# Fitting a nanobody to the helices and loops of a HEAT repeat protein

This site asks a binder to handle grease and charge side by side. The target, a HEAT repeat domain-containing protein from Limnospira, presents helices on which leucine, isoleucine and tryptophan lie among glutamates, lysine and arginine, with proline-containing loops nearby. A nanobody must cover the nonpolar patches without stranding the charges. All structures and binding outcomes here are computed, not measured.

Target sequence: MMKDKCIDELIDILETTTDERTRRRAAENLGQIGKGNKTAISALVNLLETTTDKSTRIQAAENLGQIHPELGREWLAHPFTLTKPSDSAVY

Starting nanobody: EVQLVESGGGLVQAGGSLRLFCAASGFEFEFYSMAWLRQAPGKRREWVALIRVLGGTEYADSVKDRFTISRDNAKNTVSLQMNSLKPEDTAIYFCARIIYNRVDLWGQGTQVTVSS

Predicted complex (target, then binder):
Amino acid sequence: MMKDKCIDELIDILETTTDERTRRRAAENLGQIGKGNKTAISALVNLLETTTDKSTRIQAAENLGQIHPELGREWLAHPFTLTKPSDSAVY
Amino acid sequence: EVQLVESGGGLVQAGGSLRLFCAASGFEFEFYSMAWLRQAPGKRREWVALIRVLGGTEYADSVKDRFTISRDNAKNTVSLQMNSLKPEDTAIYFCARIIYNRVDLWGQGTQVTVSS
């Protein structure tokens, strides 16, 4: 109950903040309390997919590894490359 | 075994609708972004729609407002509702698993043919 409420608050911060340091701090906190929590895992993956800040990406991947080690390793092994539906081809 | 299996393709008249389904198995589906891509005869495979882990969506300009991507994590499925179909939408449609903006896993594809 309390842990889940804290996780929900941290996710809200990730979604609403415009400050990258605050976003990284929220990701770090999710890494500390979110082990095995599917919502926390999904939030960190979403952050990895949507952030343009290299420090935030590295932090989020490390924190993902704290709460889901296999998935974290998968994301750390792949360099970020942005692809959007507006591109006409996928290679 | 990790796989994606598309279904729902077929022949439809222009102006019609079709719903594609993709069944995922062998991996933790809820933690991956998913996409639909398509390949028309003689053309390169192109991006159609993306649905993120948390449900955010993105669409190619050519299908925006006509196509809707959705996911059901309880059933491990991703769907593509295609409305107001045009002959230009004729293609093989592929379900895909995405990591770092790359297709990590492809389905076998399902044919959609839109007749005028």

Numbering runs sequentially along each chain, not by an antibody scheme. At the start, the binder's CDR1 spans target K38, L71 and E74, CDR2 lies along the helix from S42 to T50, and CDR3 reaches W75 and the following loop. Each trial changes binder residues in the template, the best design so far.

## Trial 1

With L50->I, E58->P and Y100->L, computed binding is about level with the template, which stays. In CDR2, I50 grazes target P85 as leucine did, while P58 gives up its contact there. In CDR3, L100 keeps the tyrosine's target neighbours, R57, W75, H78 and F80, and adds P79, suggesting that an aliphatic side chain can stand in for the ring.

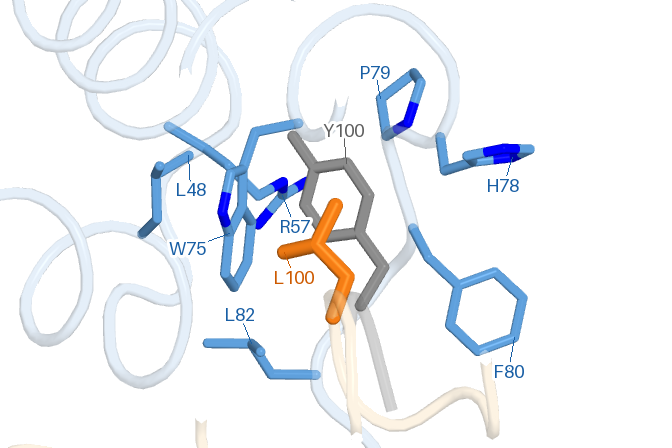
Y100->L near target R57, W75, H78 and F80, with the old side chain gray, the new one orange and target residues blue. The close-ups each come from a single predicted structure, whose polar contacts are dashed; a bond that most other predictions lack is treated as absent in the text.

## Trial 2

Together, R52->S, V53->I and E58->L are predicted to destabilize the complex severely. These CDR2 positions meet target T50, S42 and V45, and P85 in the template, which we keep. The variant has no reliable placement, so its contacts cannot tell us why it suffers.

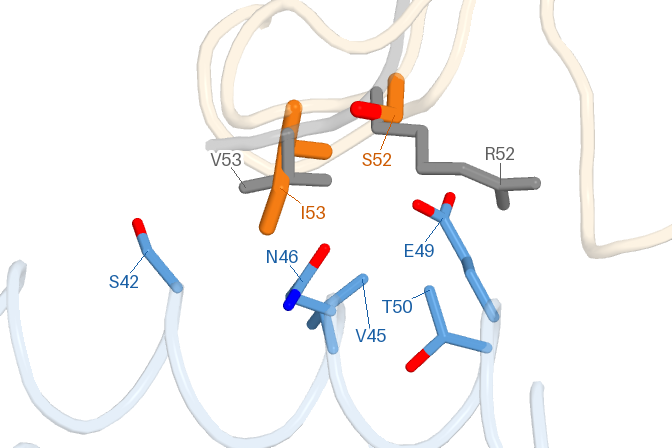
V53->I and R52->S beside target S42, V45, E49 and T50.

## Trial 3

Carrying R52->S and Y100->K, the binder is greatly impaired in predicted binding, and no convincing pose emerges. Lysine would bring positive charge near target R57, where the tyrosine sits. Repulsion is plausible, but R52->S is common to this trial and the last and could equally be responsible.

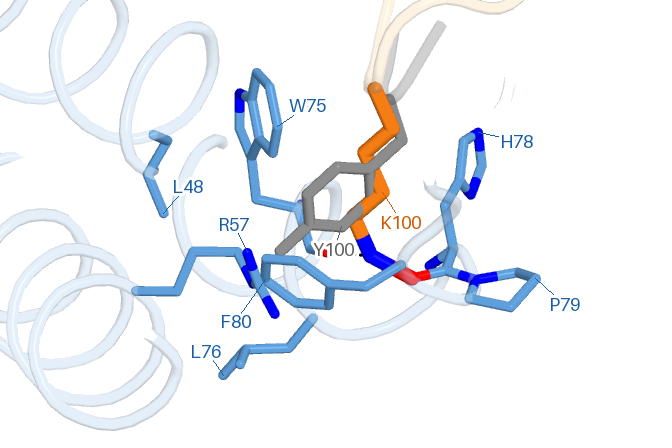
Y100->K near target R57, W75 and F80.

## Trial 4

Against the template, F31->Q, L54->F and I99->V are predicted to give a far poorer binder, with an uncertain pose. In CDR1, F31 normally nestles among target K38, I41, H68 and L71, a largely nonpolar seat that glutamine probably fills badly. L54, against target S42 and N46, and I99, against E74 and W75, change too, so the blame is shared.

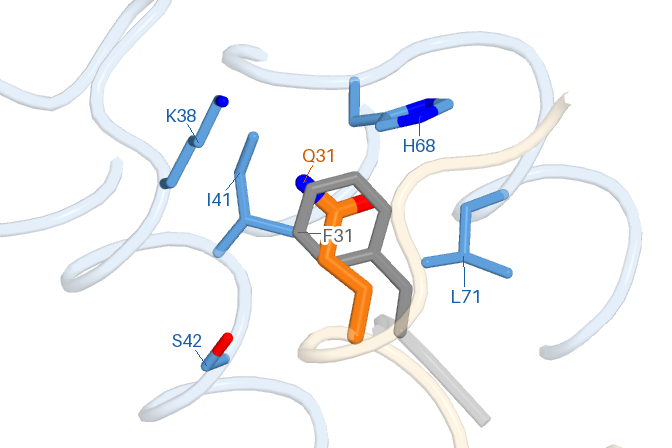
F31->Q among target K38, I41, H68 and L71.

## Trial 5

Y32->D with Y59->F computes as strongly negative for binding, and the binder cannot be placed with confidence. Its Y32 ordinarily rests against target L71 and hydrogen-bonds to E74. Aspartate would remove the ring and bring one acid toward another. That is the likelier cause, since binder Y59 has no lasting target contact.

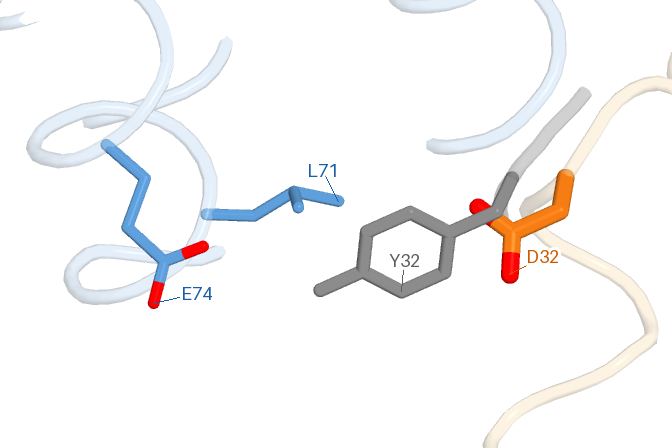
Y32->D beside target L71 and E74.

## Trial 6

The pair R52->H and N101->M destabilizes the modelled complex, and the template stands. H52 trades contact with target T50 for a hydrogen bond to E49, while M101 in CDR3 keeps target T83 and adds L82. Both look reasonable, and the contacts do not explain the decline.

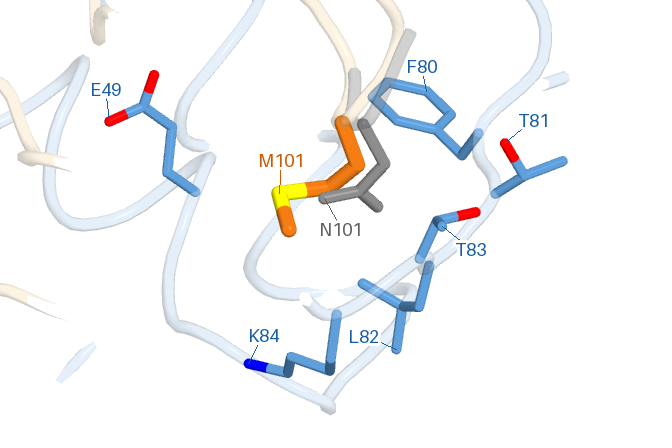
N101->M near target L82, T83 and K84.

## Trial 7

Carrying E58->Q and Y100->F, the binder improves in predicted binding and becomes the template. Without the hydroxyl, F100 retains the tyrosine's partners and also reaches target L48, T81 and K84, while binder R102 meets F80. Q58 sheds a charge and leaves target P85. Binder F31, L37 and W47 each lose a contact as well. The ring's wider reach may help, but neither change is isolated.

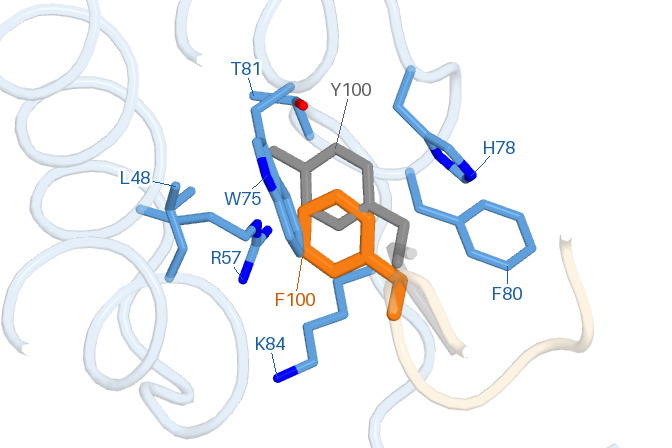
Y100->F among target L48, R57, W75, H78 and F80.

## Trial 8

Against the new template, G56->N, F100->N and D104->T are predicted to make a better binder, and all are carried forward. The pose shifts. N100 gives up most of the ring's contacts, keeping target W75 and hydrogen-bonding to the backbone of H78. T104 removes an acid that sat near target E74, plausibly relieving repulsion, while N56 makes no consistent contact. Binder F31 regains target H68, and W47 and L50 settle against P85.

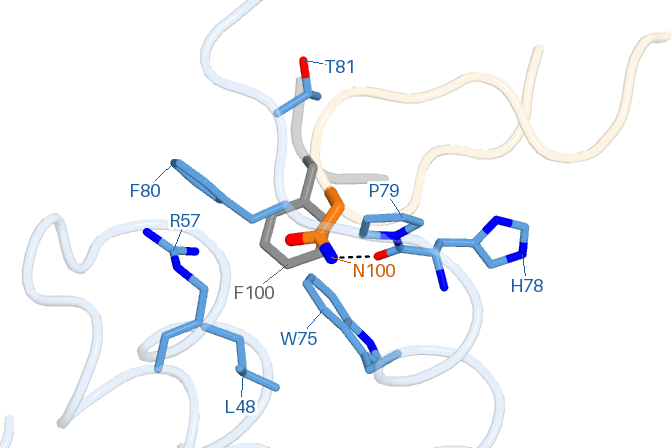
F100->N near target W75 and H78.

## Trial 9

Y59->T, I98->T and N100->S compute as positive for binding, giving the next template. S100 stays against target W75, and the hydrogen bond from this position now goes to R57, whose guanidinium group is a natural donor to a hydroxyl. Binder V53 gains target N46. Neither threonine holds a target contact, though either might contribute by shaping the loops.

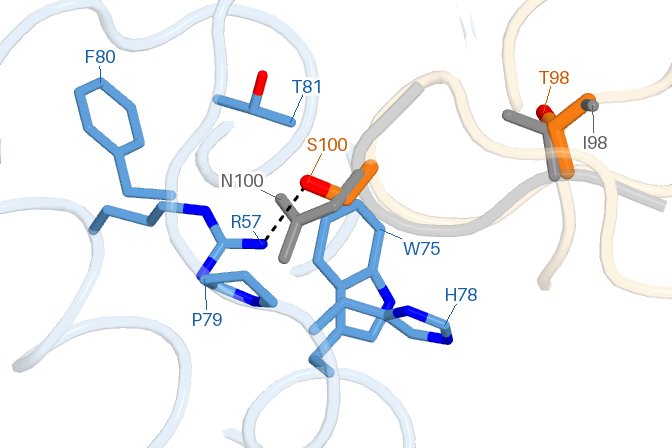
N100->S and I98->T, with target R57, W75 and H78.

## Trial 10

F31->L with S100->F is predicted to destabilize the complex, so neither is kept. L31 holds target I41 and L71 but loses K38 and H68. F100 meets target W75, F80 and L82 at the cost of the R57 hydrogen bond, and binder D61 comes near target D87, acid against acid. Phenylalanine at 100 was part of a gain in trial 7, so its value may depend on its surroundings.

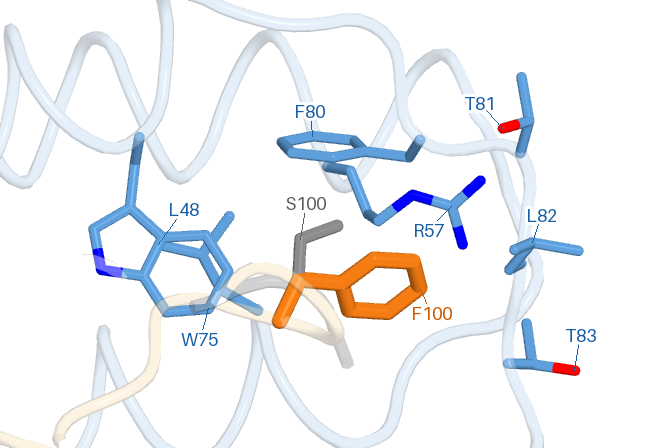
S100->F near target R57, W75, F80 and L82.

## Trial 11

With R52->H and V53->F, the binder is badly impaired in modelled binding. In the template, both residues now touch target E49, and V53 hydrogen-bonds to it through the backbone. H52 makes its own bond to E49, but F53 loses that glutamate, lying against target S42, V45 and N46. Binder F31 also leaves target H68. The larger ring may keep CDR2 from seating closely.

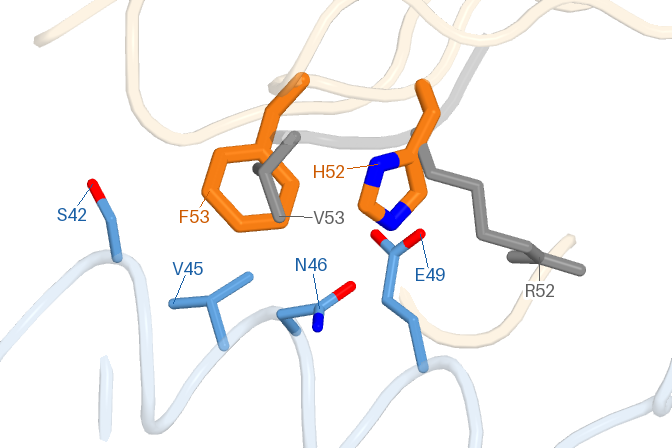
V53->F and R52->H along target S42, V45, N46 and E49.

## Trial 12

Relative to the template, F31->V, R52->G and L54->I are predicted to leave a poorer binder. Like leucine before it, V31 keeps only target I41 and L71. G52 scarcely reaches target E49, while I54 preserves the N46 contact. New contacts from binder L37 to target V90 and from S62 to D87 apparently do not compensate.

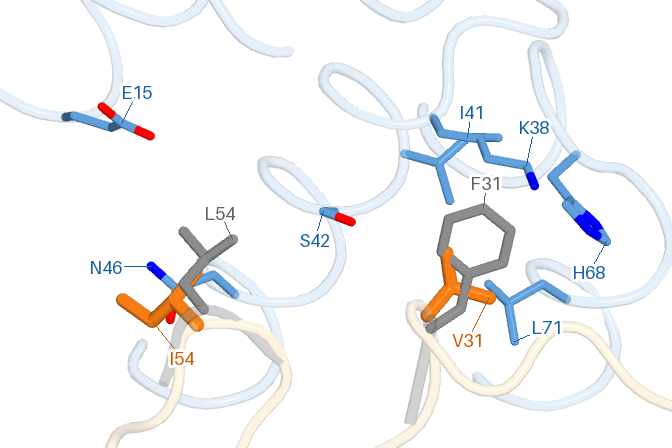
F31->V and L54->I, with target K38, I41, N46, H68 and L71.

## Trial 13

S33->R with R52->G computes as roughly flat for binding, leaving the template in place. In CDR1, R33 lies against target E49 in place of the serine's hydrogen bond, G52 only brushes it, and binder L37 picks up target V90. The new arginine may substitute for the old one beside this acid. Evidently R52 is not indispensable in the predictions.

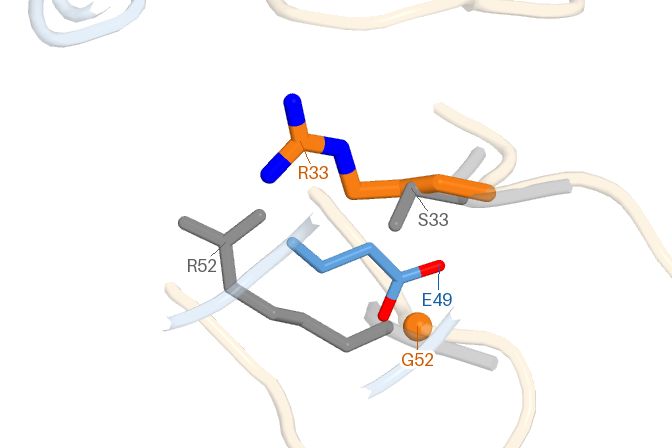
S33->R and R52->G beside target E49.

## Trial 14

R52->D and N101->Q sharply destabilize the predicted complex. D52 sets a negative charge beside target E49, and binder V53 loses its backbone hydrogen bond to that residue. Q101 keeps target P85 but lets go of K84. Repulsion at E49 is the most natural reading, though the glutamine may contribute.

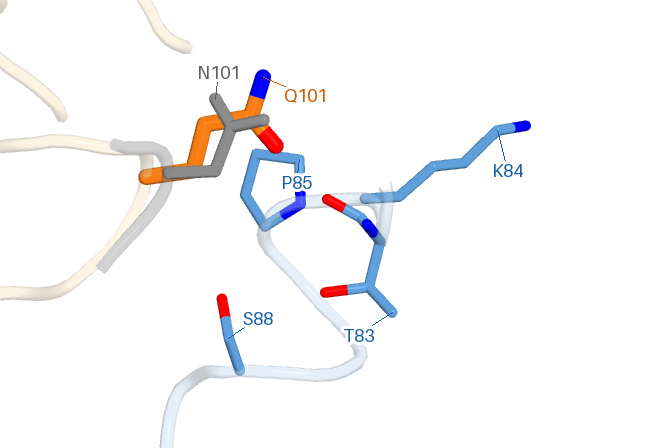
N101->Q near target K84 and P85.

## Trial 15

Carrying S100->W and T104->L, the binder is expected to bind less well than the template. W100 spreads across target L48, R57, W75, H78 and F80 but forfeits the hydrogen bond to R57. L104 only skims target E74 and H78, and binder W47 gains V90. Broader coverage does not ensure a better fit, perhaps because the arginine loses a polar partner.

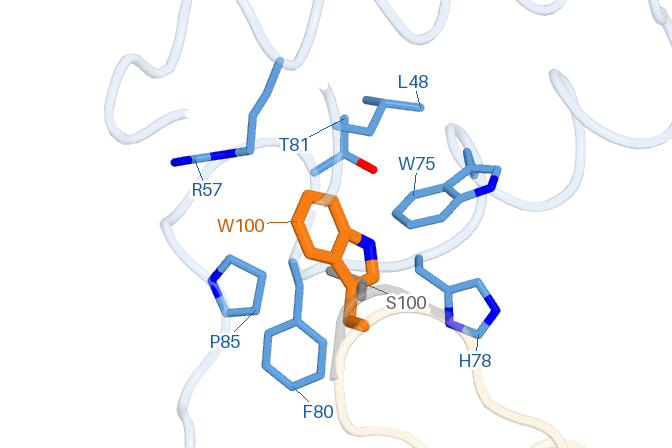
S100->W among target L48, R57, W75, H78 and F80.

## Trial 16

Against the template, F31->Y, Y32->V and S100->N are predicted to yield a much poorer binder. Y31 loses only target K38, and N100 preserves both the R57 hydrogen bond and the W75 contact. V32, however, abandons target L71 and E74 and only grazes E49. Losing Y32 is probably the main cost, despite a new bond from binder R52 to the target's E49 backbone.

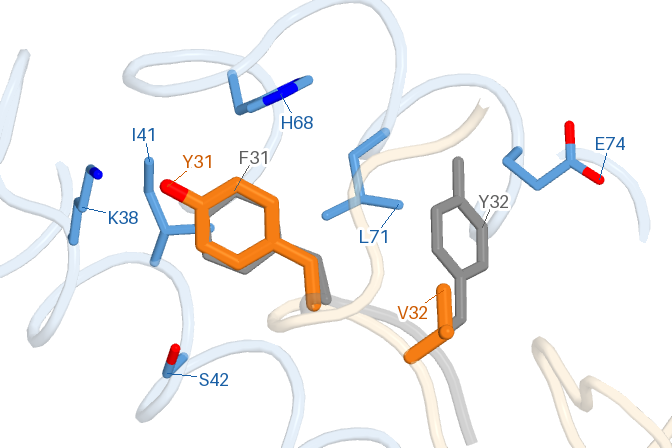
F31->Y and Y32->V near target K38, I41, L71 and E74.

## Trial 17

F31->T, S33->Y and R97->M compute as heavily negative for binding, with no dependable pose. Threonine would probably underfill the F31 seat, and tyrosine puts bulk where S33 hydrogen-bonds to target E49. Methionine removes a CDR3 positive charge lying just within reach of target E74. We cannot separate these effects.

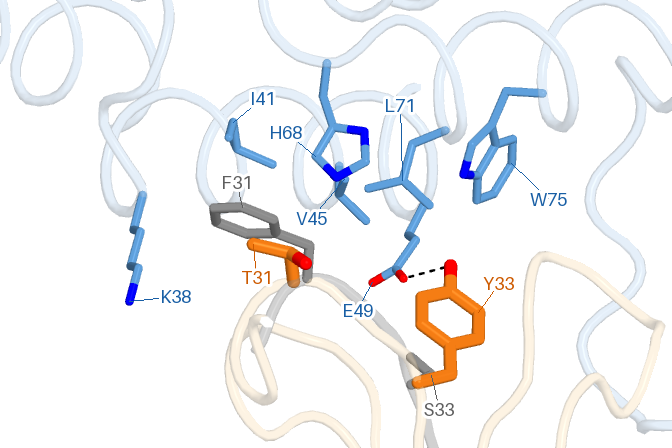
F31->T and S33->Y, with target I41, E49, H68 and L71.

## Trial 18

The combination R52->K, I99->R and N101->V is predicted to destabilize the complex. K52 stays against target E49, and V101 adds T83 to K84 and P85. R99 keeps target E74 and W75 but loses H78, while binder S100 loses its bond to target R57 and V53 leaves N46. The long, charged side chain at 99 may unsettle its neighbour.

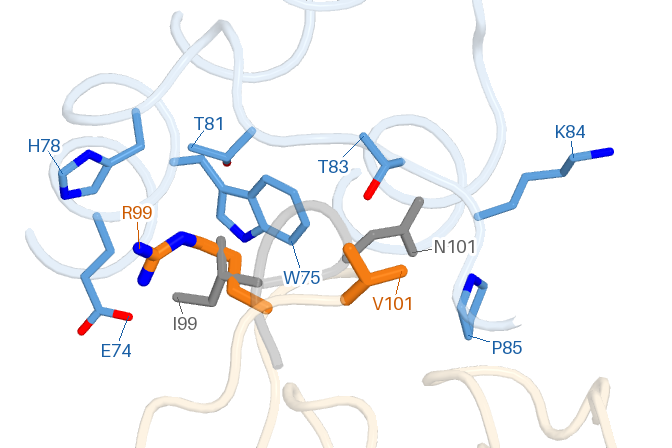
N101->V and I99->R near target E74, W75, H78, K84 and P85.

## Trial 19

With Y32->L, R52->A and V103->Y, the binder is severely impaired in predicted binding. L32 makes only glancing contact with target E49 and L71 and cannot supply the hydrogen bond to E74. A52 largely withdraws from target E49, and Y103 in CDR3 merely brushes P85 and Y91. Once more, a steep decline accompanies the loss of Y32.

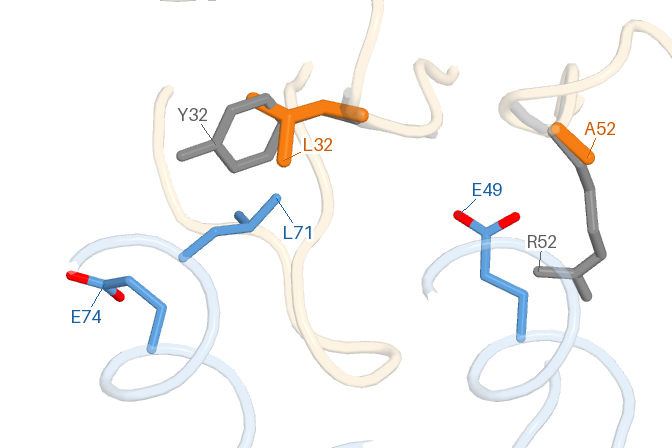
Y32->L and R52->A near target E49, L71 and E74.

## What this target wants

The best design is the template from trial 9, carrying G56->N, E58->Q, Y59->T, I98->T, Y100->S and D104->T. Its interface is confidently modelled, and its predicted binding is far better than the starting nanobody's.

Final nanobody: EVQLVESGGGLVQAGGSLRLFCAASGFEFEFYSMAWLRQAPGKRREWVALIRVLGNTQTADSVKDRFTISRDNAKNTVSLQMNSLKPEDTAIYFCARTISNRVTLWGQGTQVTVSS

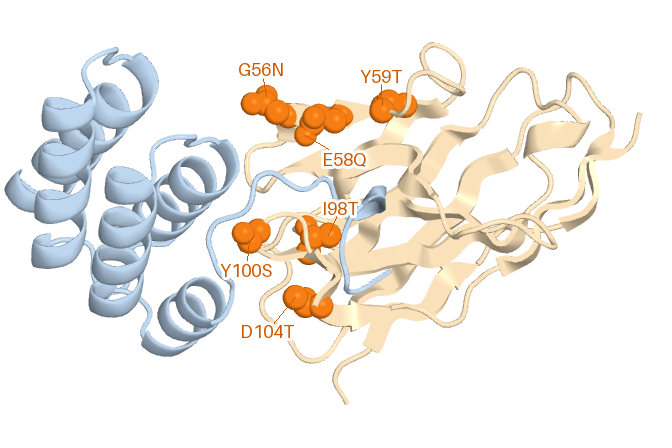
The final complex, with the target pale blue, the binder pale orange and side chains that differ from the start as orange spheres.

The predictions favor an aromatic CDR1 anchor: F31 among target K38, I41, H68 and L71, and Y32 covering L71 while hydrogen-bonding to E74. Every trial replacing either fares worse, though always alongside other changes. Beside them, binder E30 forms a salt bridge with target K38, and E28 hydrogen-bonds to H68.

Around target E49, the models favor hydrogen-bond donors and a nearby arginine, supplied by binder S33, R52 and the backbone of a compact V53. In CDR3, they favor nonpolar I99 against target W75, a small polar residue at 100 that can bond to R57, and N101 against K84 and P85. Binder W47 and L50 add nonpolar cover over that proline.

The predictions argue against acids facing target E49 or E74, a bulky ring at binder position 53, and, in the final pose, trading the hydrogen bond at 100 for a large aromatic side chain.